Mutating an antibody Fv against cystatin-B

The site on cystatin-B from Neopterygii posed a mixed chemical problem: nonpolar side chains lay among charged and polar groups, spread over a helix, strands and loops. A binder had to cover the former while leaving the latter with partners or water. All structures and outcomes described here were computed from models of the interface, not measured.

Target sequence: MSLCGGTSDVKEANEKVQQICDNVKEHAEQKANKKFDVFQARSYKTQVVAGTNYFIKVHVGGDEHVHLRVHEQLPHAGGKLELSNIQTSKSHQDPVEYF

Starting Fv: VH: QVQLVQSGAEVKKPGSSVKVSCKASGGTISNSDISWVRQAPGQGLEWMGWINLIIDLTNYAQKFQGRVIITADESSNTAYMELNSLKSEDTAVYYCAKYELNLKLITDDDDDEVDEIWGQGTMVTVSS VL: DIVLTQTPLSLPVSLGDQASISCRSSQSVVDSYGNTLLHWYLQKPGQSPKLLIYKVSNRFSGVPDRFSGSGSGTDFTLKISRVEAEDLGVYFCSQDTEGARWTFGAGTKLELK

Predicted starting complex, target first:
């Protein structure tokens, strides 16, 4: 059993996860080529790698959601965030999954 | 200026437990990783595990899985490491190390923002 | 685990000498994003370790420019261009690659002749 590369169960988003989303919001808008007036984190799961990957479901208005993949660097690498991927045109029923 | 102050030295019997505290002053443990590293007398450094205080995620070295519990109390600004079922080979200095996660995007020269601070160490002696 | 082998284990010097410490890893320390996660620490007597160099060659804040790191593959080097009294102590290399646990070398004691 490896302690690295493990994933968590899906959890409800909290203020800290919302802060992560807010910090990558502009980059998410650039990748989606769209402005988001609503950008509310709903749920997430994590994966321990060299750092942490967050897979976050974000409500963007109506039933429309986007899923973000955000990488948090290791402590020694700076602990900064990278929005490494985005999935658009999701609904509230689409599960948070690996991508 | 952030400092990490650890609890005082402890002498323990085999089979017992120890809980070492690590309190931040001049800053917060919020939005930080806290790692625990130990050093047996005359030996090198050994990582035990960490807690990520963004989402309260813990990760333990396999050697300590099942014996170590890393926790934090943000209201008291203190992280803890508890080591159970102590053995004489657990005699070591135990360090906490705090790494602040700035949560900024990687958009320019990112390497200049590493922020790592260590506590003074806590000697734990396990003797029968 | 990734084993880090440091040489020498003891390095006697005179003040003003150049010093060179080697670290060899048992396998790659490059993560899936291309970062080479090899770092150097100094531990002075009675003190906690302090970060000197991260990701091979980046000096941590406040570290004098007489410290430099280099290397590639599995072979890494820390150099001190002119040793000062404050540089004496034990130097550790460290790695924390993806899928691997943090490990440290056994240390190199930099001491006066």
């Amino acid at each position: 059993m490896s302690l690295c590369g493990g994933t968590s169960d899906v959890k409800e988003a909290n203020e800290k996860v919302q802060q992560i989303c807010d910090n990558v919001k502009e980059h998410a808008e650039q990748k989606a080529n769209k402005k988001f007036d609503v950008f509310q984190a709903r749920s997430y799961k994590t994966q321990v790698v060299a750092g942490t990957n967050y897979f976050i479901k974000v409500h963007v208005g109506g039933d429309e959601h986007v899923h973000l993949r955000v990488h948090e660097q290791l402590p020694h690498a700076g602990g900064k965030l990278e929005l490494s991927n985005i999935q658009t045109s999701k609904s509230h029923q689409d599960p948070v999954e690996y991508f | 200026q952030v400092q990490l102050v650890q609890s005082g030295a402890e002498v323990k019997k085999p089979g017992s437990s120890v809980k070492v505290s690590c309190k931040a002053s001049g800053g917060t443990i919020s939005n930080s990783d806290i790692s625990w590293v130990r050093q047996a007398p005359g030996q090198g450094l050994e990582w035990m595990g960490w807690i990520n205080l963004i989402i309260d995620l813990t990760n333990y070295a396999q050697k300590f899985q099942g014996r170590v519990i890393i926790t934090a109390d943000e209201s008291s600004n203190t992280a803890y490491m508890e080591l159970n079922s102590l053995k004489s080979e657990d005699t070591a200095v135990y360090y906490c190390a705090k790494y602040e996660l700035n949560l900024k995007l990687i958009t320019d020269d990112d390497d200049d923002e590493v922020d790592e601070i260590w506590g003074q160490g806590t000697m734990v002696t396990v003797s029968s | 685990d990734i084993v880090l082998t440091q040489t020498p284990l003891s390095l006697p010097v005179s003040l003003g000498d150049q010093a060179s410490i080697s670290c060899r890893s048992s396998q790659s320390v490059v993560d899936s994003y291309g970062n080479t996660l090899l770092h150097w620490y100094l531990q002075k007597p009675g003190q906690s370790p302090k970060l000197l160099i991260y990701k091979v060659s980046n000096r941590f804040s406040g570290v004098p420019d007489r410290f430099s790191g280099s290397g590639s593959g599995t072979d890494f080097t820390l150099k001190i261009s002119r040793v000062e009294a404050e540089d004496l102590g034990v130097y550790f290399c460290s790695q924390d690659t993806e899928g691997a646990r943090w490990t440290f070398g056994a240390g190199t004691k930099l001491e006066l002749k």

Residues were numbered sequentially along each chain, not by an antibody convention. Each mutant was compared with the parent sequence, the best design up to that point.

1. Light-chain L37Y, in CDR-L1, was predicted to be neutral. Leucine had only grazed target L74, whereas tyrosine packed against L74, H76 and A77. Light-chain W102 lost its packing on target H76, possibly offsetting the gain. The mutation was not retained.

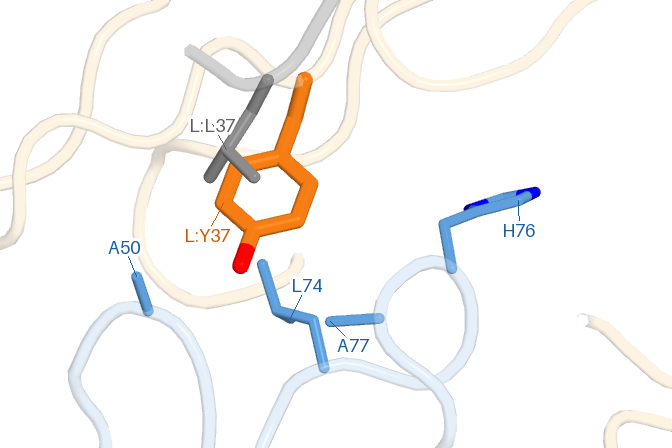
Light-chain L37Y near target L74, H76 and A77, with the old side chain gray, the new one orange and target residues blue. Only one of the repeated predictions is pictured each time, with dashes for its possible hydrogen bonds; a bond that most other predictions lack is treated as absent in the text.

2. Light-chain L37Y, Y54D and T97L together ranked higher and formed the new parent sequence. Y37 again covered target L74, H76 and A77, framework D54 sat more closely against target H76, and L97 only brushed target A50 and L74. Light-chain K55 gained a hydrogen bond to the target H76 backbone. Since L37Y alone had been neutral, the benefit probably required at least one of the other mutations.

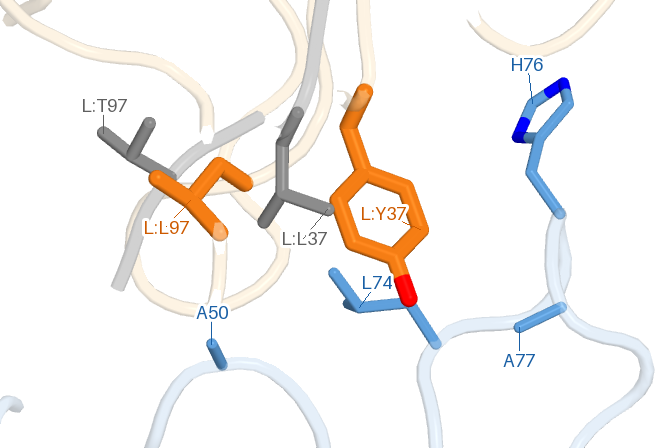
Light-chain L37Y and T97L beside target A50, L74, H76 and A77.

3. With heavy-chain D33F, in CDR-H1, the modelled interface improved greatly, and the mutation was carried forward. Both side chains packed on target P75, but aspartate had also held a negative charge near target E72. Phenylalanine probably relieved that repulsion while giving proline a favorable aromatic face. Elsewhere, light-chain G99 gained a backbone hydrogen bond with target V49.

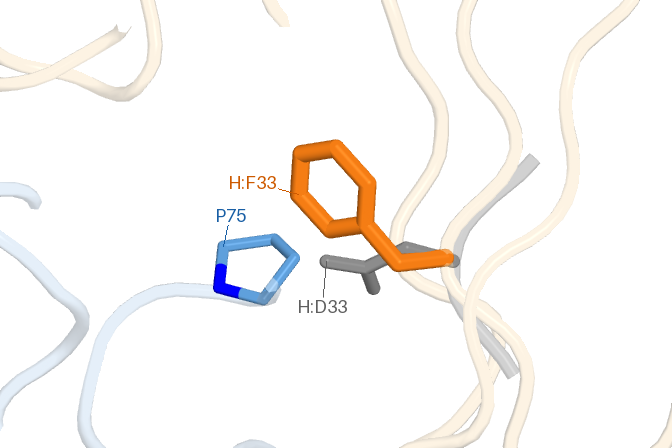
Heavy-chain D33F beside target P75.

4. Heavy-chain I54M and L101F with light-chain L97V ranked far lower. M54 packed on target K16 and I20, and F101 on target E72 and P75, where the original residues had made only glancing contact. However, V97 loosened the contact with target A50, and heavy-chain N52 lost its hydrogen bond to target E72. No single cause could be assigned.

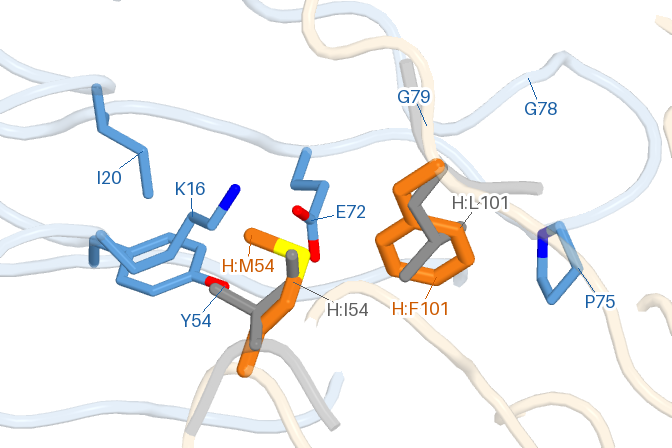
Heavy-chain I54M and L101F among target K16, I20, E72 and P75.

5. Heavy-chain L57F, in CDR-H2, was predicted to be strongly deleterious. Leucine had lain loosely by target T46, V48 and T52, while phenylalanine packed on G6 and V48. The added contact did not explain the penalty, although the ring may have been too bulky.

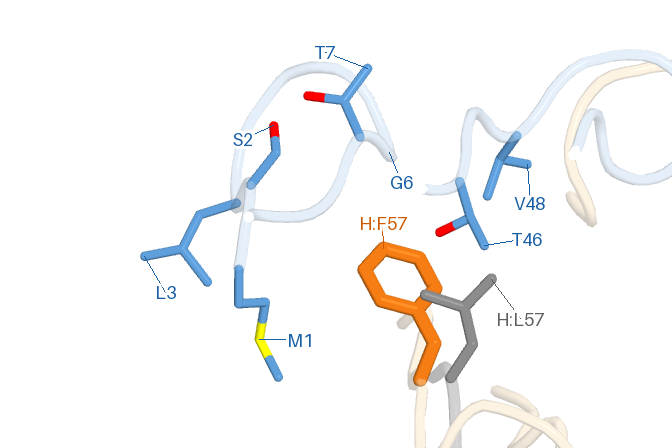
Heavy-chain L57F near target G6, T46 and V48.

6. Heavy-chain L103Q and I106T with light-chain D96W ranked much lower, and the complex could not be modelled reliably. In the parent sequence, L103 and I106 of CDR-H3 had both packed on target L81, while D96 had only skirted target L74 and H76. Polar replacements plausibly weakened the hydrophobic cover of L81, though none of the mutations was isolated.

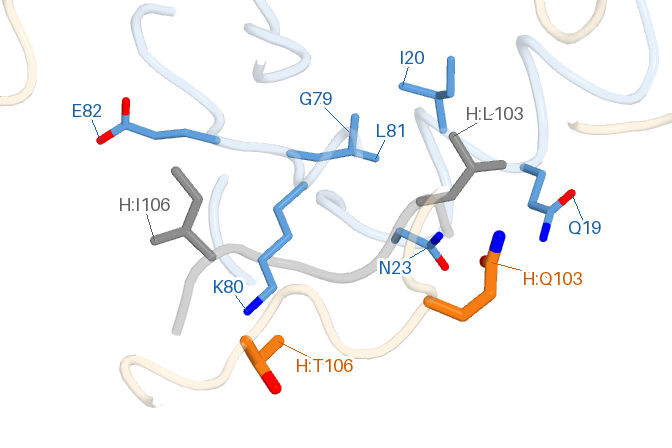
Heavy-chain L103Q and I106T, laid onto the parent sequence's pose, near target Q19, K80, L81 and E82.

7. The heavy-chain L101G mutant was predicted to bind much more weakly. Leucine had only brushed target E72, P75, G78 and G79, and glycine made no persistent contact. Neighboring heavy-chain N102 lost its backbone hydrogen bond with target G78, suggesting that L101 helped to shape CDR-H3 and that glycine left it too flexible.

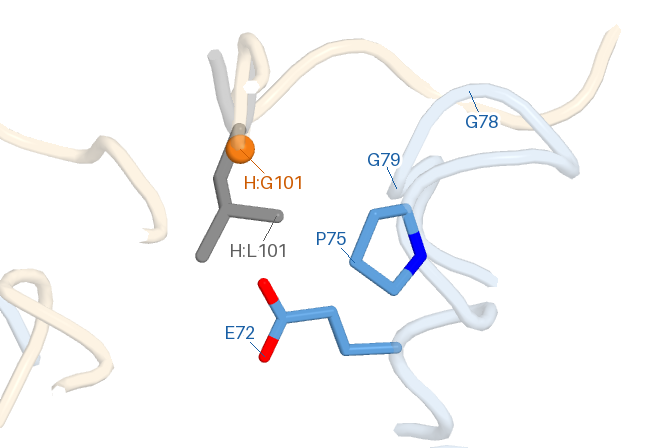
Heavy-chain L101G near target E72, P75, G78 and G79.

8. Heavy-chain I54W, in CDR-H2, made the modelled interface deteriorate sharply. Tryptophan packed on target K16, Q19 and I20, whereas isoleucine had made only light contacts. The contacts offered no clear cause, but the large ring may have crowded the helix.

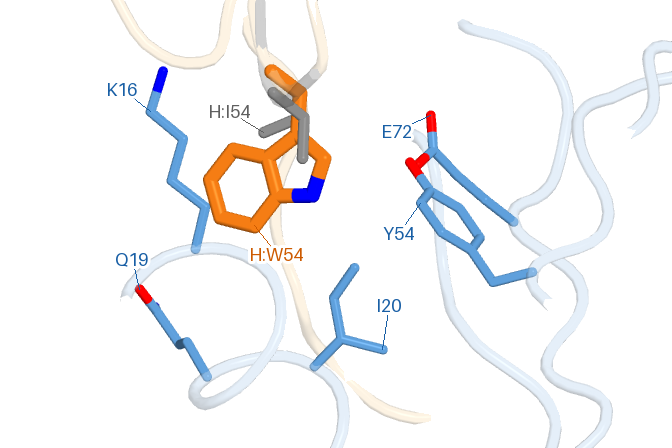
Heavy-chain I54W beside target K16, Q19 and I20.

9. Heavy-chain Y99F, L101T and L103V ranked far below the parent sequence. F99 kept the packing on target P75 and H76, but T101 no longer reached P75. V103 still met target L81 but lacked the hydrogen bond to N23, and heavy-chain N102 lost one to the target G78 backbone. The shorter, beta-branched residues may have distorted CDR-H3.

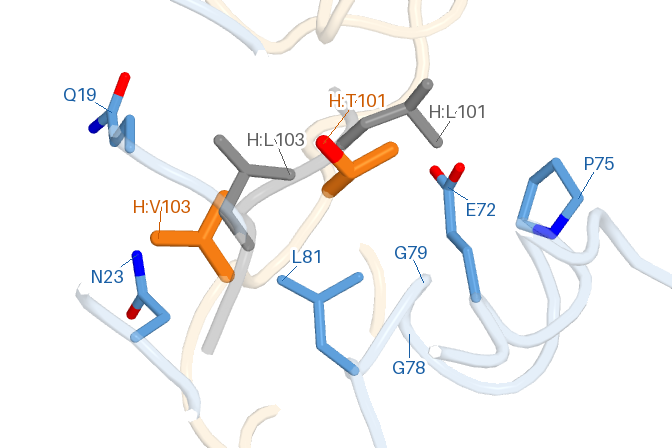
Heavy-chain L103V and L101T near target N23, P75, G78 and L81.

10. The mutant with heavy-chain F33E and L53G was predicted to bind worse. Glutamate still packed on target P75, and glycine preserved the backbone hydrogen bond to target K16. Exchanging the aromatic ring for an acid was a plausible cause, consistent with mutant 3, but glycine's flexibility could also have contributed.

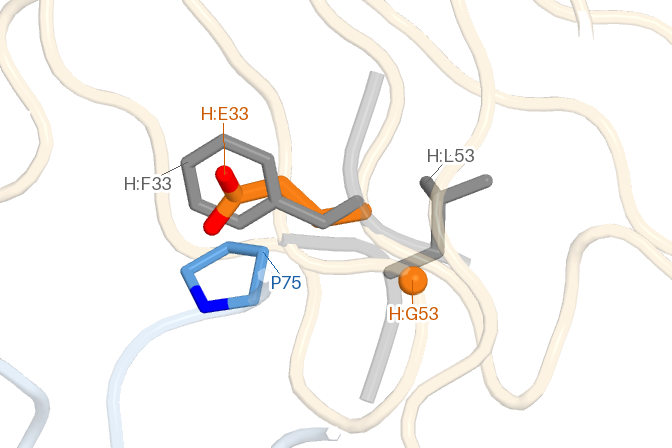
Heavy-chain F33E and L53G, with target P75.

11. Heavy-chain D112G with light-chain G99V was predicted to be deleterious. Glycine gave up the aspartate's contact with positively charged target K80. Valine, in CDR-L3, lost the backbone hydrogen bond with target V49, perhaps because that close approach favored glycine. Either loss could have mattered.

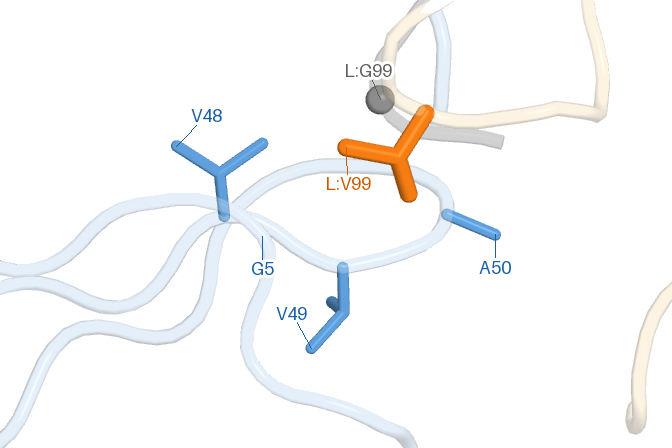
Light-chain G99V near target V48, V49 and A50.

12. Heavy-chain L103V with light-chain Y37D ranked far lower and yielded no trustworthy binding arrangement. L103 had packed on target Q19 and L81, and Y37 on target L74, H76 and A77. Because mutant 9 had still docked with V103, suspicion fell on the short, charged D37, although the other mutations differed.

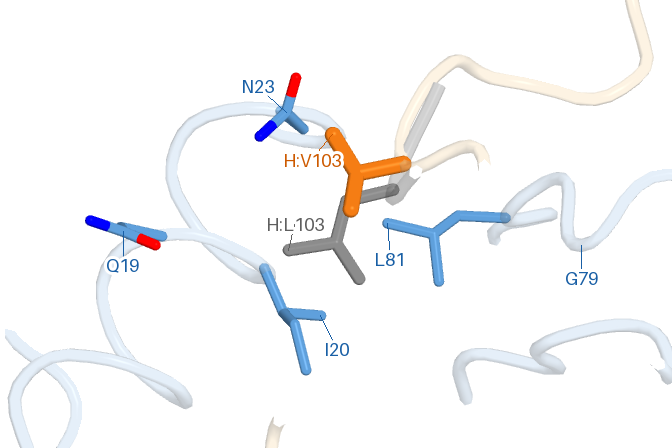
Heavy-chain L103V near target Q19, N23 and L81.

13. The modelled interface deteriorated markedly with heavy-chain K104R and I106P plus light-chain G99L. R104 kept its backbone hydrogen bond with target L81, but P106, lacking an amide hydrogen, lost its own and packed only on target K80. L99 packed on target V48 and V49 in place of glycine's backbone bond. The broken backbone pairings probably contributed.

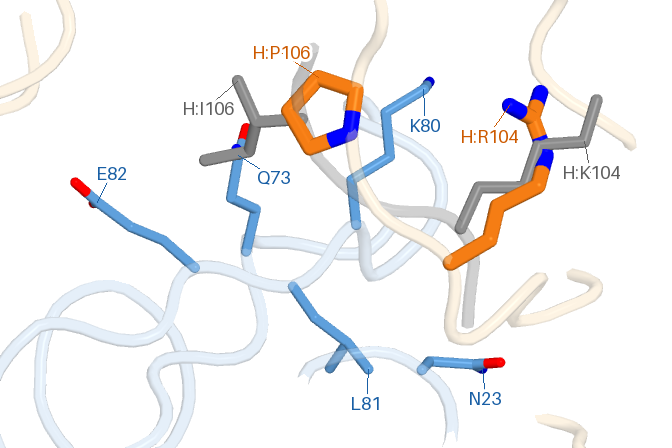
Heavy-chain I106P and K104R along target Q73, K80, L81 and E82.

14. The heavy-chain N52D and D110Y mutant was predicted to bind more tightly and became the parent sequence. D52, in CDR-H2, replaced a hydrogen bond to target E72 with a nearby like charge, ordinarily an unfavorable exchange. Position 110, in CDR-H3, only grazed target K80 before and after. The contacts did not account for the gain.

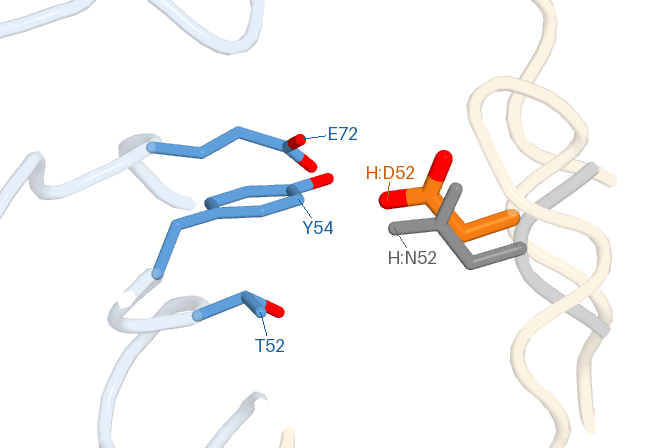
Heavy-chain N52D near target T52, Y54 and E72.

15. Heavy-chain I54W with light-chain Y37S ranked much lower. Tryptophan again pressed on target K16 and Q19, while serine lost the tyrosine's packing on target L74, H76 and A77. Hydrogen bonds to the target backbone at H76 and G78 also disappeared. I54W had been strongly deleterious alone, so the cost of Y37S remained uncertain.

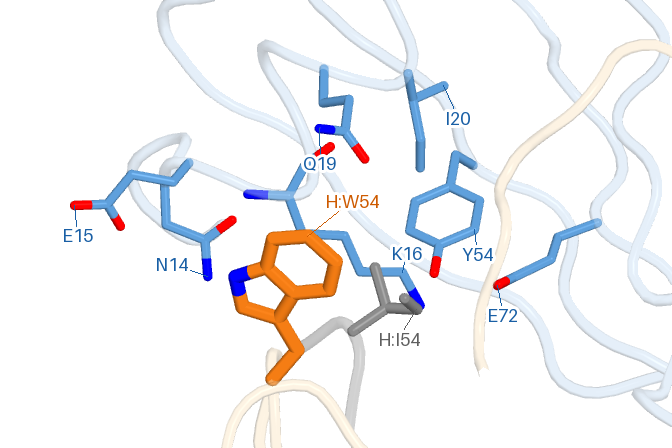
Heavy-chain I54W beside target K16, Q19 and I20.

16. Heavy-chain L53V and N59I with light-chain D96W were predicted to be deleterious in combination. V53 lost the backbone hydrogen bond to target K16, and I59 moved into closer contact with target V48. W96 traded a hydrogen bond to target H76 for packing on L74, P75 and H76. The added nonpolar contact apparently did not repay the lost polar bonds.

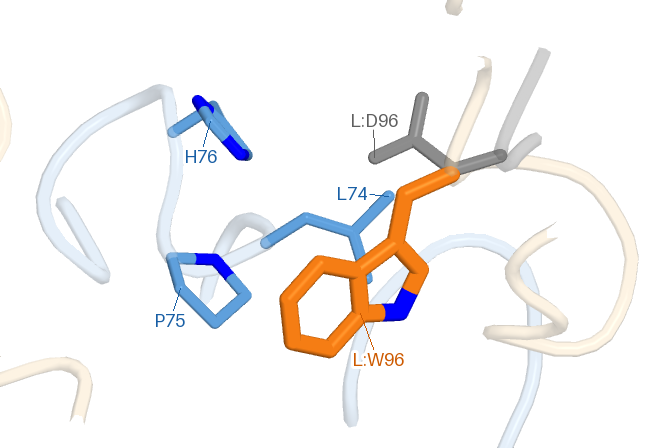
Light-chain D96W beside target L74, P75 and H76.

17. Light-chain K55Y, in CDR-L2, ranked far lower, and its placement on the target was uncertain. Lysine had hydrogen-bonded to the target H76 backbone. The rigid, uncharged tyrosine probably could not reproduce that interaction.

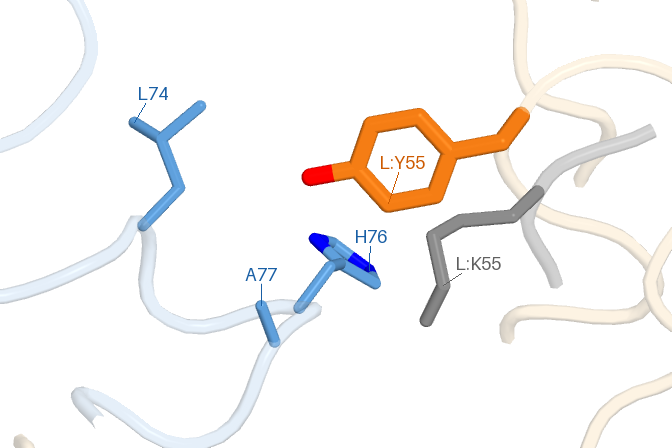
Light-chain K55Y, laid onto the parent sequence's pose, near target L74, H76 and A77.

The best design overall was mutant 14, which carried heavy-chain D33F, N52D and D110Y and light-chain L37Y, Y54D and T97L. It ranked far above the starting Fv, and its interface was predicted with confidence.

Final Fv: VH: QVQLVQSGAEVKKPGSSVKVSCKASGGTISNSFISWVRQAPGQGLEWMGWIDLIIDLTNYAQKFQGRVIITADESSNTAYMELNSLKSEDTAVYYCAKYELNLKLITDDYDDEVDEIWGQGTMVTVSS VL: DIVLTQTPLSLPVSLGDQASISCRSSQSVVDSYGNTYLHWYLQKPGQSPKLLIDKVSNRFSGVPDRFSGSGSGTDFTLKISRVEAEDLGVYFCSQDLEGARWTFGAGTKLELK

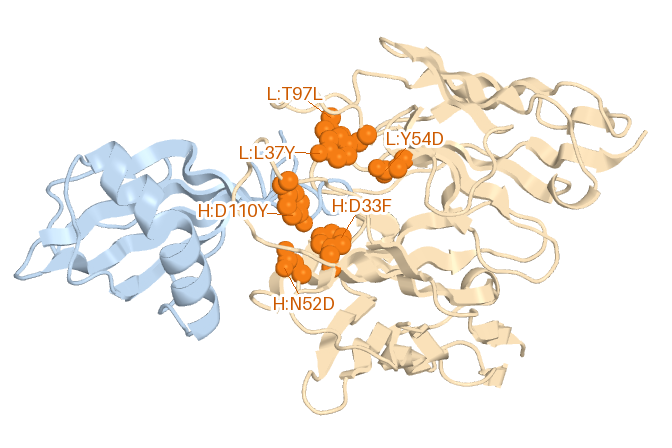
The whole final complex, with the target pale blue, the binder pale orange and side chains that differ from the start as orange spheres.

The predictions favored a binder that enclosed the target loop from L74 to G78. Target P75 was best served by an aromatic ring at heavy-chain 33, alongside heavy-chain Y99 and L101. Target H76 was covered by light-chain Y37 and held by polar partners: light-chain H39, K55 and D96 and heavy-chain E116. At target L81, the models favored hydrophobic heavy-chain L103, L105 and I106, with backbone pairing from positions 104 and 106. Light-chain G99 bonded to the target V49 backbone, and heavy-chain E74 and D112 formed salt bridges with target K16 and K80.

The clearest changes to avoid were large aromatic rings at heavy-chain 54 or 57, glycine at heavy-chain 101 and tyrosine at light-chain 55. Acids at heavy-chain 33 also appeared unfavorable, although the final design tolerated heavy-chain D52 near target E72. On evidence from combined mutations only, the predictions disfavored smaller or polar residues at heavy-chain 103 and 106 and side chains at light-chain 99. Extra packing alone did not reliably raise a design's rank.